The target is a DeoR/GlpR transcriptional regulator from Lactobacillales, possibly just one domain of it.

Target sequence: MNIRQEKICELVKEKNFMSIMELSKQLHYSESTVRRDLTVLENLKMIKRISGGAIYCKRRTYRRSHRN

Starting minibinder: SIEEEEEELMDLARDIVISADRILERGGENFKDELLDAVDRLVKGRGKSARRIKRRVKRFIREAPGSPSDISVPLFDHIFKAAKEEIEELESQ

Structure prediction before any mutation:
């Protein structure tokens, strides 16, 4: 993650939901940049993308094993 | 504990938004009825704070004008606002 992506993640975590438009306005990035960054953050499981924005992902539970 | 209840309310808000997003993306002719049913199902059997969130969210859904794409972001904002305000209410007690 780069510094821009960290700022996006911090805002989404703090607010629980941020629209692409609000992220763009608050952080001064283009909407296309925000969309690309949200894709990266979703792939890292940091946020979940929804229509028009992102929500904070539930924190990951640490486990010793993948199997149940 | 009060901290567990607050986490449960935020989890509820996330669950409602995820379900609502799917319904709105589908955009069926009866999307408002589907939204109202989903909120009822997700809140069923929960406490007073969850029921207050339900009432606020359902009122928004009934009153919101426009197409599914028009209401998605405003609805998601409203759901999280309702949950945050209920959490603040719990903390003030």
């Amino acid at each position: 993650m780069n510094i821009r992506q960290e700022k996006i993640c911090e805002l989404v975590k703090e607010k629980n939901f941020m629209s692409i438009m609000e992220l763009s306005k608050q952080l001064h990035y283009s909407e296309s940049t925000v969309r690309r960054d949200l894709t990266v953050l979703e792939n890292l499981k940091m946020i979940k993308r929804i229509s028009g924005g992102a929500i904070y992902c539930k924190r990951r539970t640490y486990r010793r094993s993948h199997r149940n | 504990s009060i901290e567990e209840e607050e986490e449960e309310l935020m989890d509820l808000a996330r669950d409602i938004v995820i379900s609502a997003d799917r319904i709105l993306e589908r955009g069926g002719e009866n999307f408002k009825d589907e939204l109202l049913d989903a909120v009822d199902r997700l809140v069923k059997g929960r406490g007073k704070s969850a029921r207050r969130i339900k009432r606020r969210v359902k009122r928004f859904i009934r009153e919101a004008p426009g197409s599914p794409s028009d209401i998605s972001v405003p609805l998601f904002d409203h759901i999280f606002k309702a949950a945050k305000e209920e959490i603040e209410e719990l903390e003030s007690q």

All structures and binding effects here are computed, so they are plausible estimates and not measurements.

Problem. In helix 4 of the binder, Phe76 rests against the target's Phe17, Ile50 and Ser51. What happens on changing phenylalanine 76 to glutamate?

Solution. The predicted loss is large, and the starting design remains the baseline. The model cannot place this candidate reliably. A charged carboxylate is probably a poor substitute for a ring lying among nonpolar side chains.

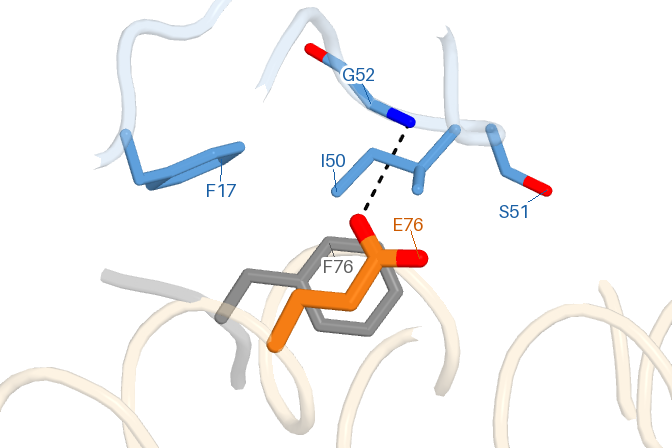
Phenylalanine 76 to glutamate near target Phe17, Ile50, Ser51 and Gly52, with the old side chain gray, the new one orange and target residues blue. Only one of the repeated predictions is pictured each time, with dashes for its possible hydrogen bonds; a bond that most other predictions lack is treated as absent in the text.

Problem. The neighboring binder residue, Asp77, also meets target Phe17. How does aspartate 77 to histidine fare?

Solution. It ranks higher and becomes the baseline. His77 keeps the Phe17 contact and reaches target Glu22, forming a hydrogen bond. Histidine likely suits both neighbors, offering a ring to the phenylalanine and a donor to an acid that aspartate would repel.

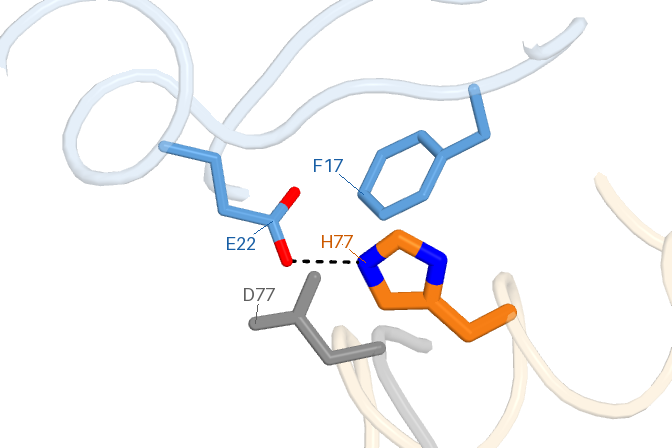
Aspartate 77 to histidine, with target Phe17 and Glu22.

Problem. Glu25, in binder helix 1, forms a hydrogen bond with target Ser51. What follows from changing glutamate 25 to arginine?

Solution. The calculation favors the change, and it joins His77 in the baseline. Arg25 gives up the hydrogen bond and only grazes target Arg49 and Ser51, so the contacts do not explain the gain.

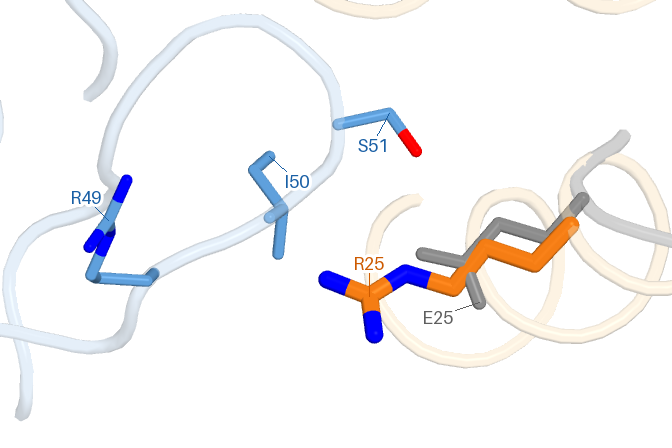
Glutamate 25 to arginine, with target Arg49, Ile50 and Ser51.

Problem. The binder's His77 touches target Phe17 and bonds to Glu22. What does histidine 77 to proline do?

Solution. This candidate is far less likely to bind, by the model, and is dropped. Pro77 still touches Phe17 but loses Glu22. Binder Val73 leaves target Ser19 and Gly52, and binder Glu7 loses its salt bridge to Lys58, although binder Val17 gains contact with Ile55. Proline lacks a backbone hydrogen-bond donor and may distort helix 4.

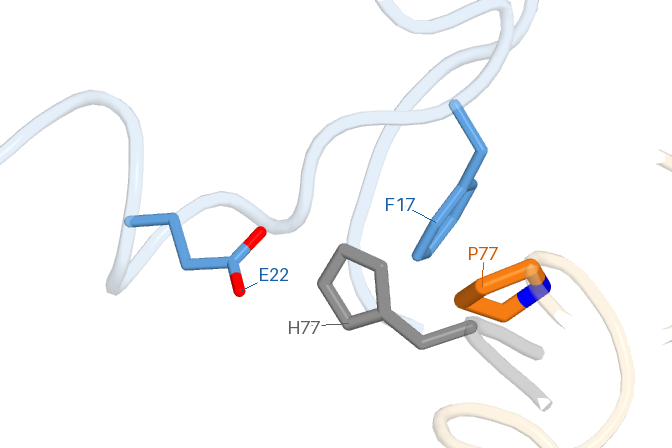
Histidine 77 to proline, with target Phe17 and Glu22.

Problem. A candidate combines arginine 25 to leucine, phenylalanine 76 to asparagine and histidine 77 to valine. On the target, Arg25 brushes Arg49 and Ser51, Phe76 covers Phe17, Ile50 and Ser51, and His77 engages Phe17 and Glu22. How does it compare?

Solution. It underperforms badly in silico, with no dependable binding arrangement, and the baseline stands. Removing both rings beside Phe17 is a plausible cause, but the changes cannot be judged separately.

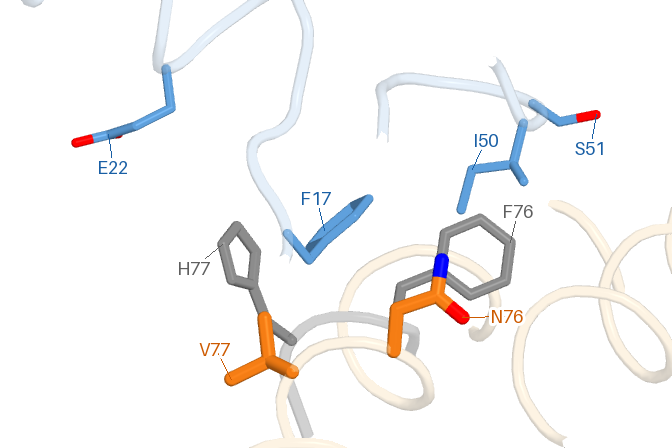
Phenylalanine 76 to asparagine and histidine 77 to valine, with target Phe17, Glu22, Ile50 and Ser51.

Problem. Early in binder helix 1, Glu7 forms a salt bridge with target Lys58. What is the effect of glutamate 7 to glutamine?

Solution. The ranking hardly moves, so Glu7 stays. Gln7 has no lasting contact with the target, which suggests that the salt bridge adds little, as is common for charge pairs exposed to water.

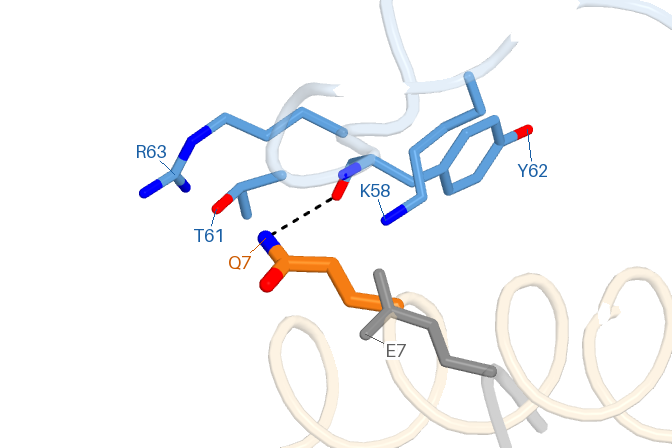
Glutamate 7 to glutamine, with target Lys58, Thr61, Tyr62 and Arg63.

Problem. One turn along, binder Met10 leans on target Asn16. How does methionine 10 to lysine rank?

Solution. It comes out about level with the baseline and is not adopted. Lys10 finds no steady partner, and binder Arg14 loses its hydrogen bond to Asn16. Neither interaction appears essential.

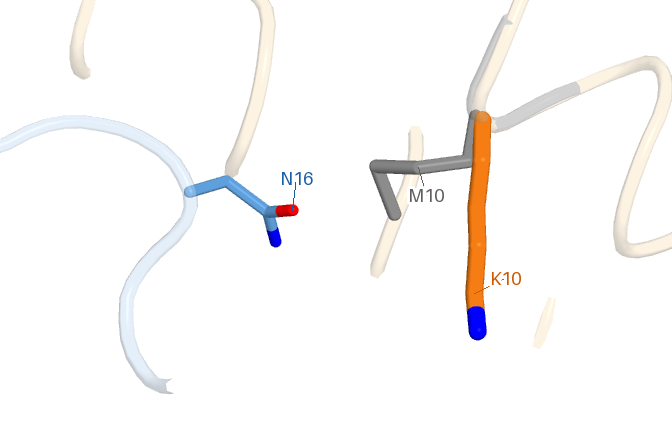
Methionine 10 to lysine, with target Asn16.

Problem. Consider arginine 14 to glutamine, alanine 38 to methionine and serine 72 to alanine together. Binder Arg14 bonds to target Asn16, Ala38 in helix 2 makes no steady target contact, and Ser72 in helix 4 skims target Ser51. What is the result?

Solution. There is a predicted gain, and all three changes enter the baseline. Gln14 lies against target Ile55 and hydrogen-bonds to the backbone of Tyr56. Met38 remains off the interface, Ala72 still skims Ser51, and binder Glu7's salt bridge to Lys58 disappears. A neutral glutamine may suit this strand near Lys58 better than arginine, while the other changes may stabilize the binder's helices, but none can be credited alone.

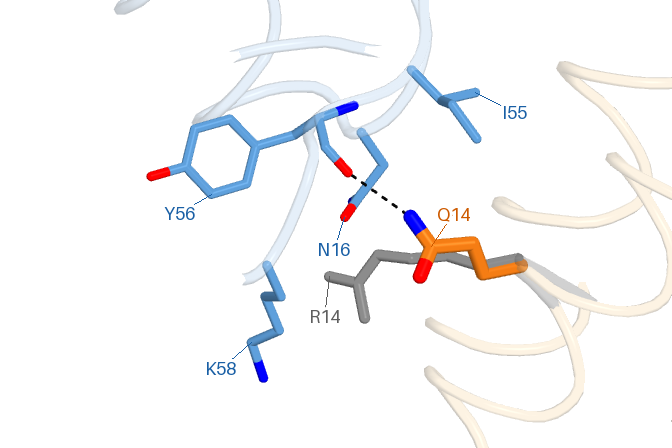
Arginine 14 to glutamine, with target Asn16, Ile55, Tyr56 and Lys58.

Problem. Binder Asp21 touches target Ile50 and hydrogen-bonds to Ser51's side chain and backbone. Val73 sits against target Phe17, Ser19 and Gly52, and Phe76 against Phe17, Ile50 and Ser51. What comes of combining aspartate 21 to tyrosine, valine 73 to tyrosine and phenylalanine 76 to isoleucine?

Solution. The combination is strongly disfavored by the calculation and is set aside. No trustworthy complex emerges. The tyrosines may crowd the target's Ile50 to Gly52 loop while isoleucine covers less than the ring did, though each change's share is unknown.

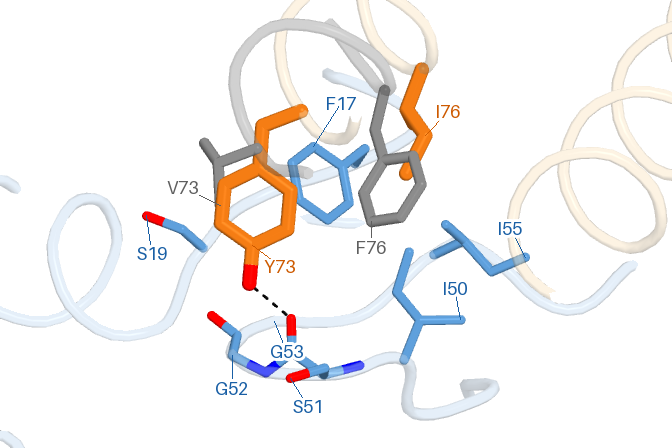
Valine 73 to tyrosine and phenylalanine 76 to isoleucine, with target Phe17, Ser19, Ile50, Ser51, Gly52, Gly53 and Ile55.

Problem. Phe80, in binder helix 4, contacts target Asn16, Phe17 and Ile55. How does phenylalanine 80 to histidine perform?

Solution. It ranks far lower, so Phe80 stays. His80 retains Asn16 and Phe17 but loses Ile55, and a new salt bridge from binder Asp11 to target Lys58 does not compensate. The smaller, more polar ring probably fills this hydrophobic site poorly.

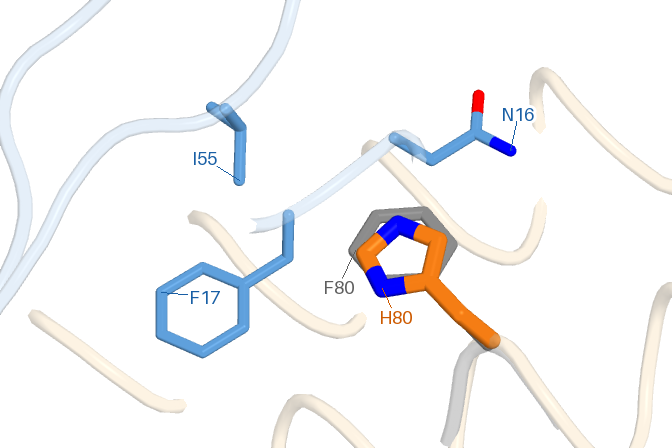
Phenylalanine 80 to histidine, with target Asn16, Phe17 and Ile55.

Problem. The binder's Val17, in helix 1, only just reaches target Ile50 and Ile55. What about valine 17 to leucine?

Solution. The model predicts a loss, and valine is kept. Leu17 presses against both isoleucines and binder Asp11 pairs with Lys58, but binder Phe80 loses Ile55 and Met10 loses Asn16. The extra bulk seems to displace neighbors that were already well seated.

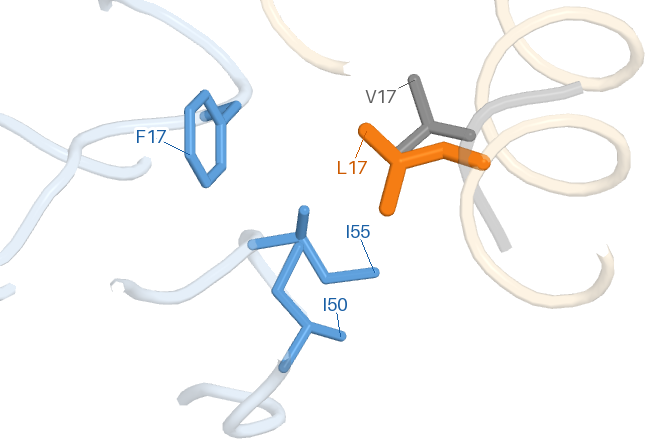
Valine 17 to leucine, with target Phe17, Ile50 and Ile55.

Problem. In binder helix 1, Asp11 touches target Arg60, Gln14 meets Ile55 and bonds to Tyr56's backbone, and Arg25 grazes Ser51. How do aspartate 11 to serine, glutamine 14 to methionine and arginine 25 to leucine fare together?

Solution. The candidate underperforms in silico, leaving the baseline unchanged. Ser11 loses steady target contact, Met14 keeps Ile55 without the hydrogen bond, and Leu25 still grazes Ser51. Losing an acid near the target's basic residues could matter, as could giving up Arg25, but the causes cannot be separated.

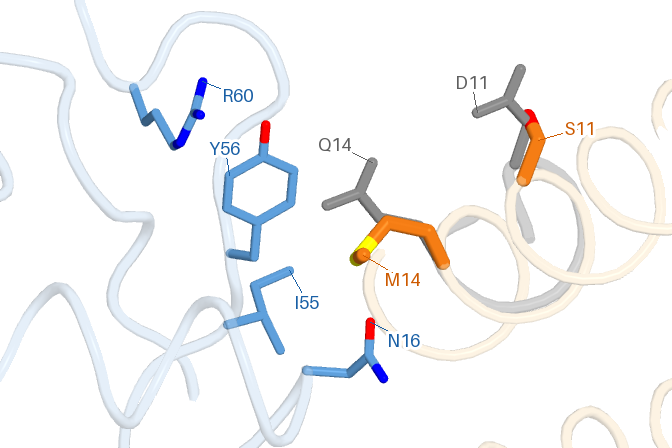
Glutamine 14 to methionine and aspartate 11 to serine, with target Asn16, Ile55, Tyr56 and Arg60.

Problem. Binder Asp21 lies against target Ile50 and bonds to Ser51's side chain and backbone. What does aspartate 21 to glutamate do?

Solution. It brings a large predicted loss and is discarded. Glu21 still touches both residues and keeps the backbone bond, but loses the bond to the serine side chain. Binder Val73 also loses Gly52, and Phe76 loses Ser51. With the charge unchanged, the added length probably spoils a precise fit to the loop.

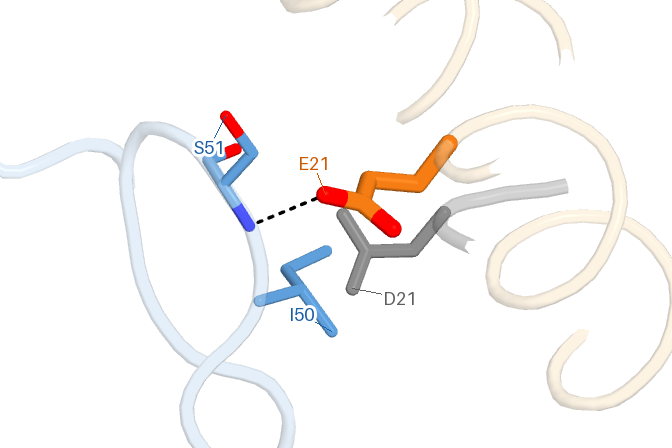
Aspartate 21 to glutamate, with target Ile50 and Ser51.

Problem. Binder Gln14 contacts target Ile55 and bonds to the backbone of Tyr56. How does glutamine 14 to valine compare?

Solution. The calculation shows no clear preference, and glutamine remains. Val14 only lightly touches target Ile55, Tyr56 and Cys57. The backbone hydrogen bond therefore looks dispensable, and its loss alone is unlikely to explain the result for the candidate carrying Met14.

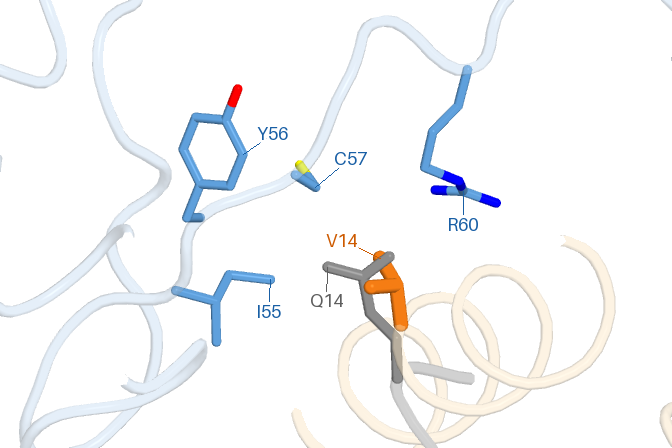
Glutamine 14 to valine, with target Ile55, Tyr56, Cys57 and Arg60.

Problem. In the current baseline, binder Glu7 makes only glancing contact with target Lys58. What follows from glutamate 7 to threonine?

Solution. Predicted binding is about the same, and the baseline holds. Thr7 has no steady target contact, and binder Met10 slips off Asn16. As with glutamine here, this end of the helix seems to contribute little.

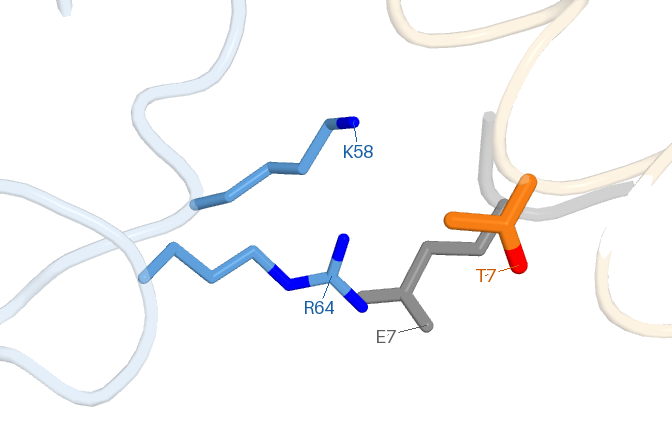
Glutamate 7 to threonine, with target Lys58 and Arg64.

Problem. Binder Val73 nestles against target Phe17, Ser19 and Gly52. What happens with valine 73 to tryptophan?

Solution. By the model, the candidate is much less likely to bind, and Val73 stays. Trp73 adds contacts with target Ile50, Ser51 and Gly53, including a hydrogen bond to Ser51's backbone. Binder Glu7 regains its Lys58 salt bridge, and Val17 settles against Ile50. However, binder Phe76 loses Phe17 and His77 loses its bond to Glu22, suggesting that the bulky ring pushes helix 4 away from more valuable interactions.

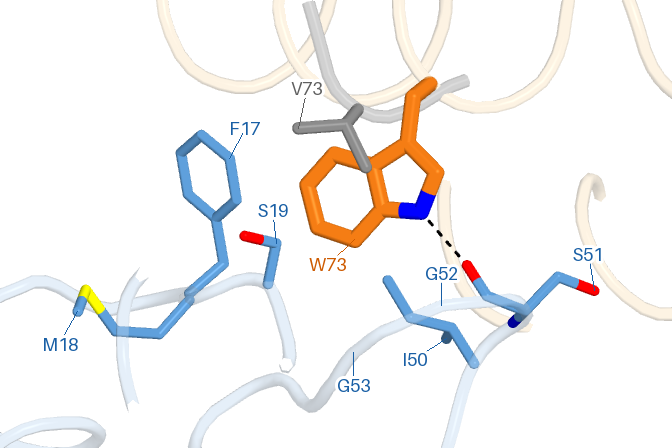
Valine 73 to tryptophan, with target Phe17, Met18, Ser19, Ile50, Ser51, Gly52 and Gly53.

The best design carries arginine 14 to glutamine, glutamate 25 to arginine, alanine 38 to methionine, serine 72 to alanine and aspartate 77 to histidine. It ranks far higher than the start, with a confidently predicted interface.

Final sequence: SIEEEEEELMDLAQDIVISADRILRRGGENFKDELLDMVDRLVKGRGKSARRIKRRVKRFIREAPGSPSDIAVPLFHHIFKAAKEEIEELESQ

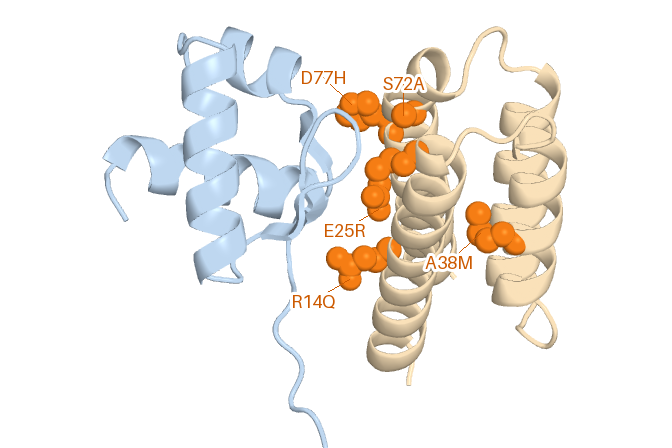
The final complex, with the target pale blue, the binder pale orange and side chains that differ from the start as orange spheres.

The predictions favor a binder that covers the target's Phe17, Ile50 and Ile55 with closely fitted nonpolar side chains: phenylalanines at 76 and 80, and compact valines at 17 and 73. Binder Ile18 also contacts target Lys48 and Ile55, though it is never varied. The favored polar partners are a short aspartate at 21 for target Ser51 and a histidine at 77 for Phe17 and Glu22. Arginine is preferred to glutamate at 25 for unclear reasons, while positions 7, 10 and 14 tolerate the single changes tried.

The calculations argue against polar replacements for the phenylalanines, proline at 77, and larger side chains at 17, 21 or 73, where added bulk tends to cost neighboring residues their contacts.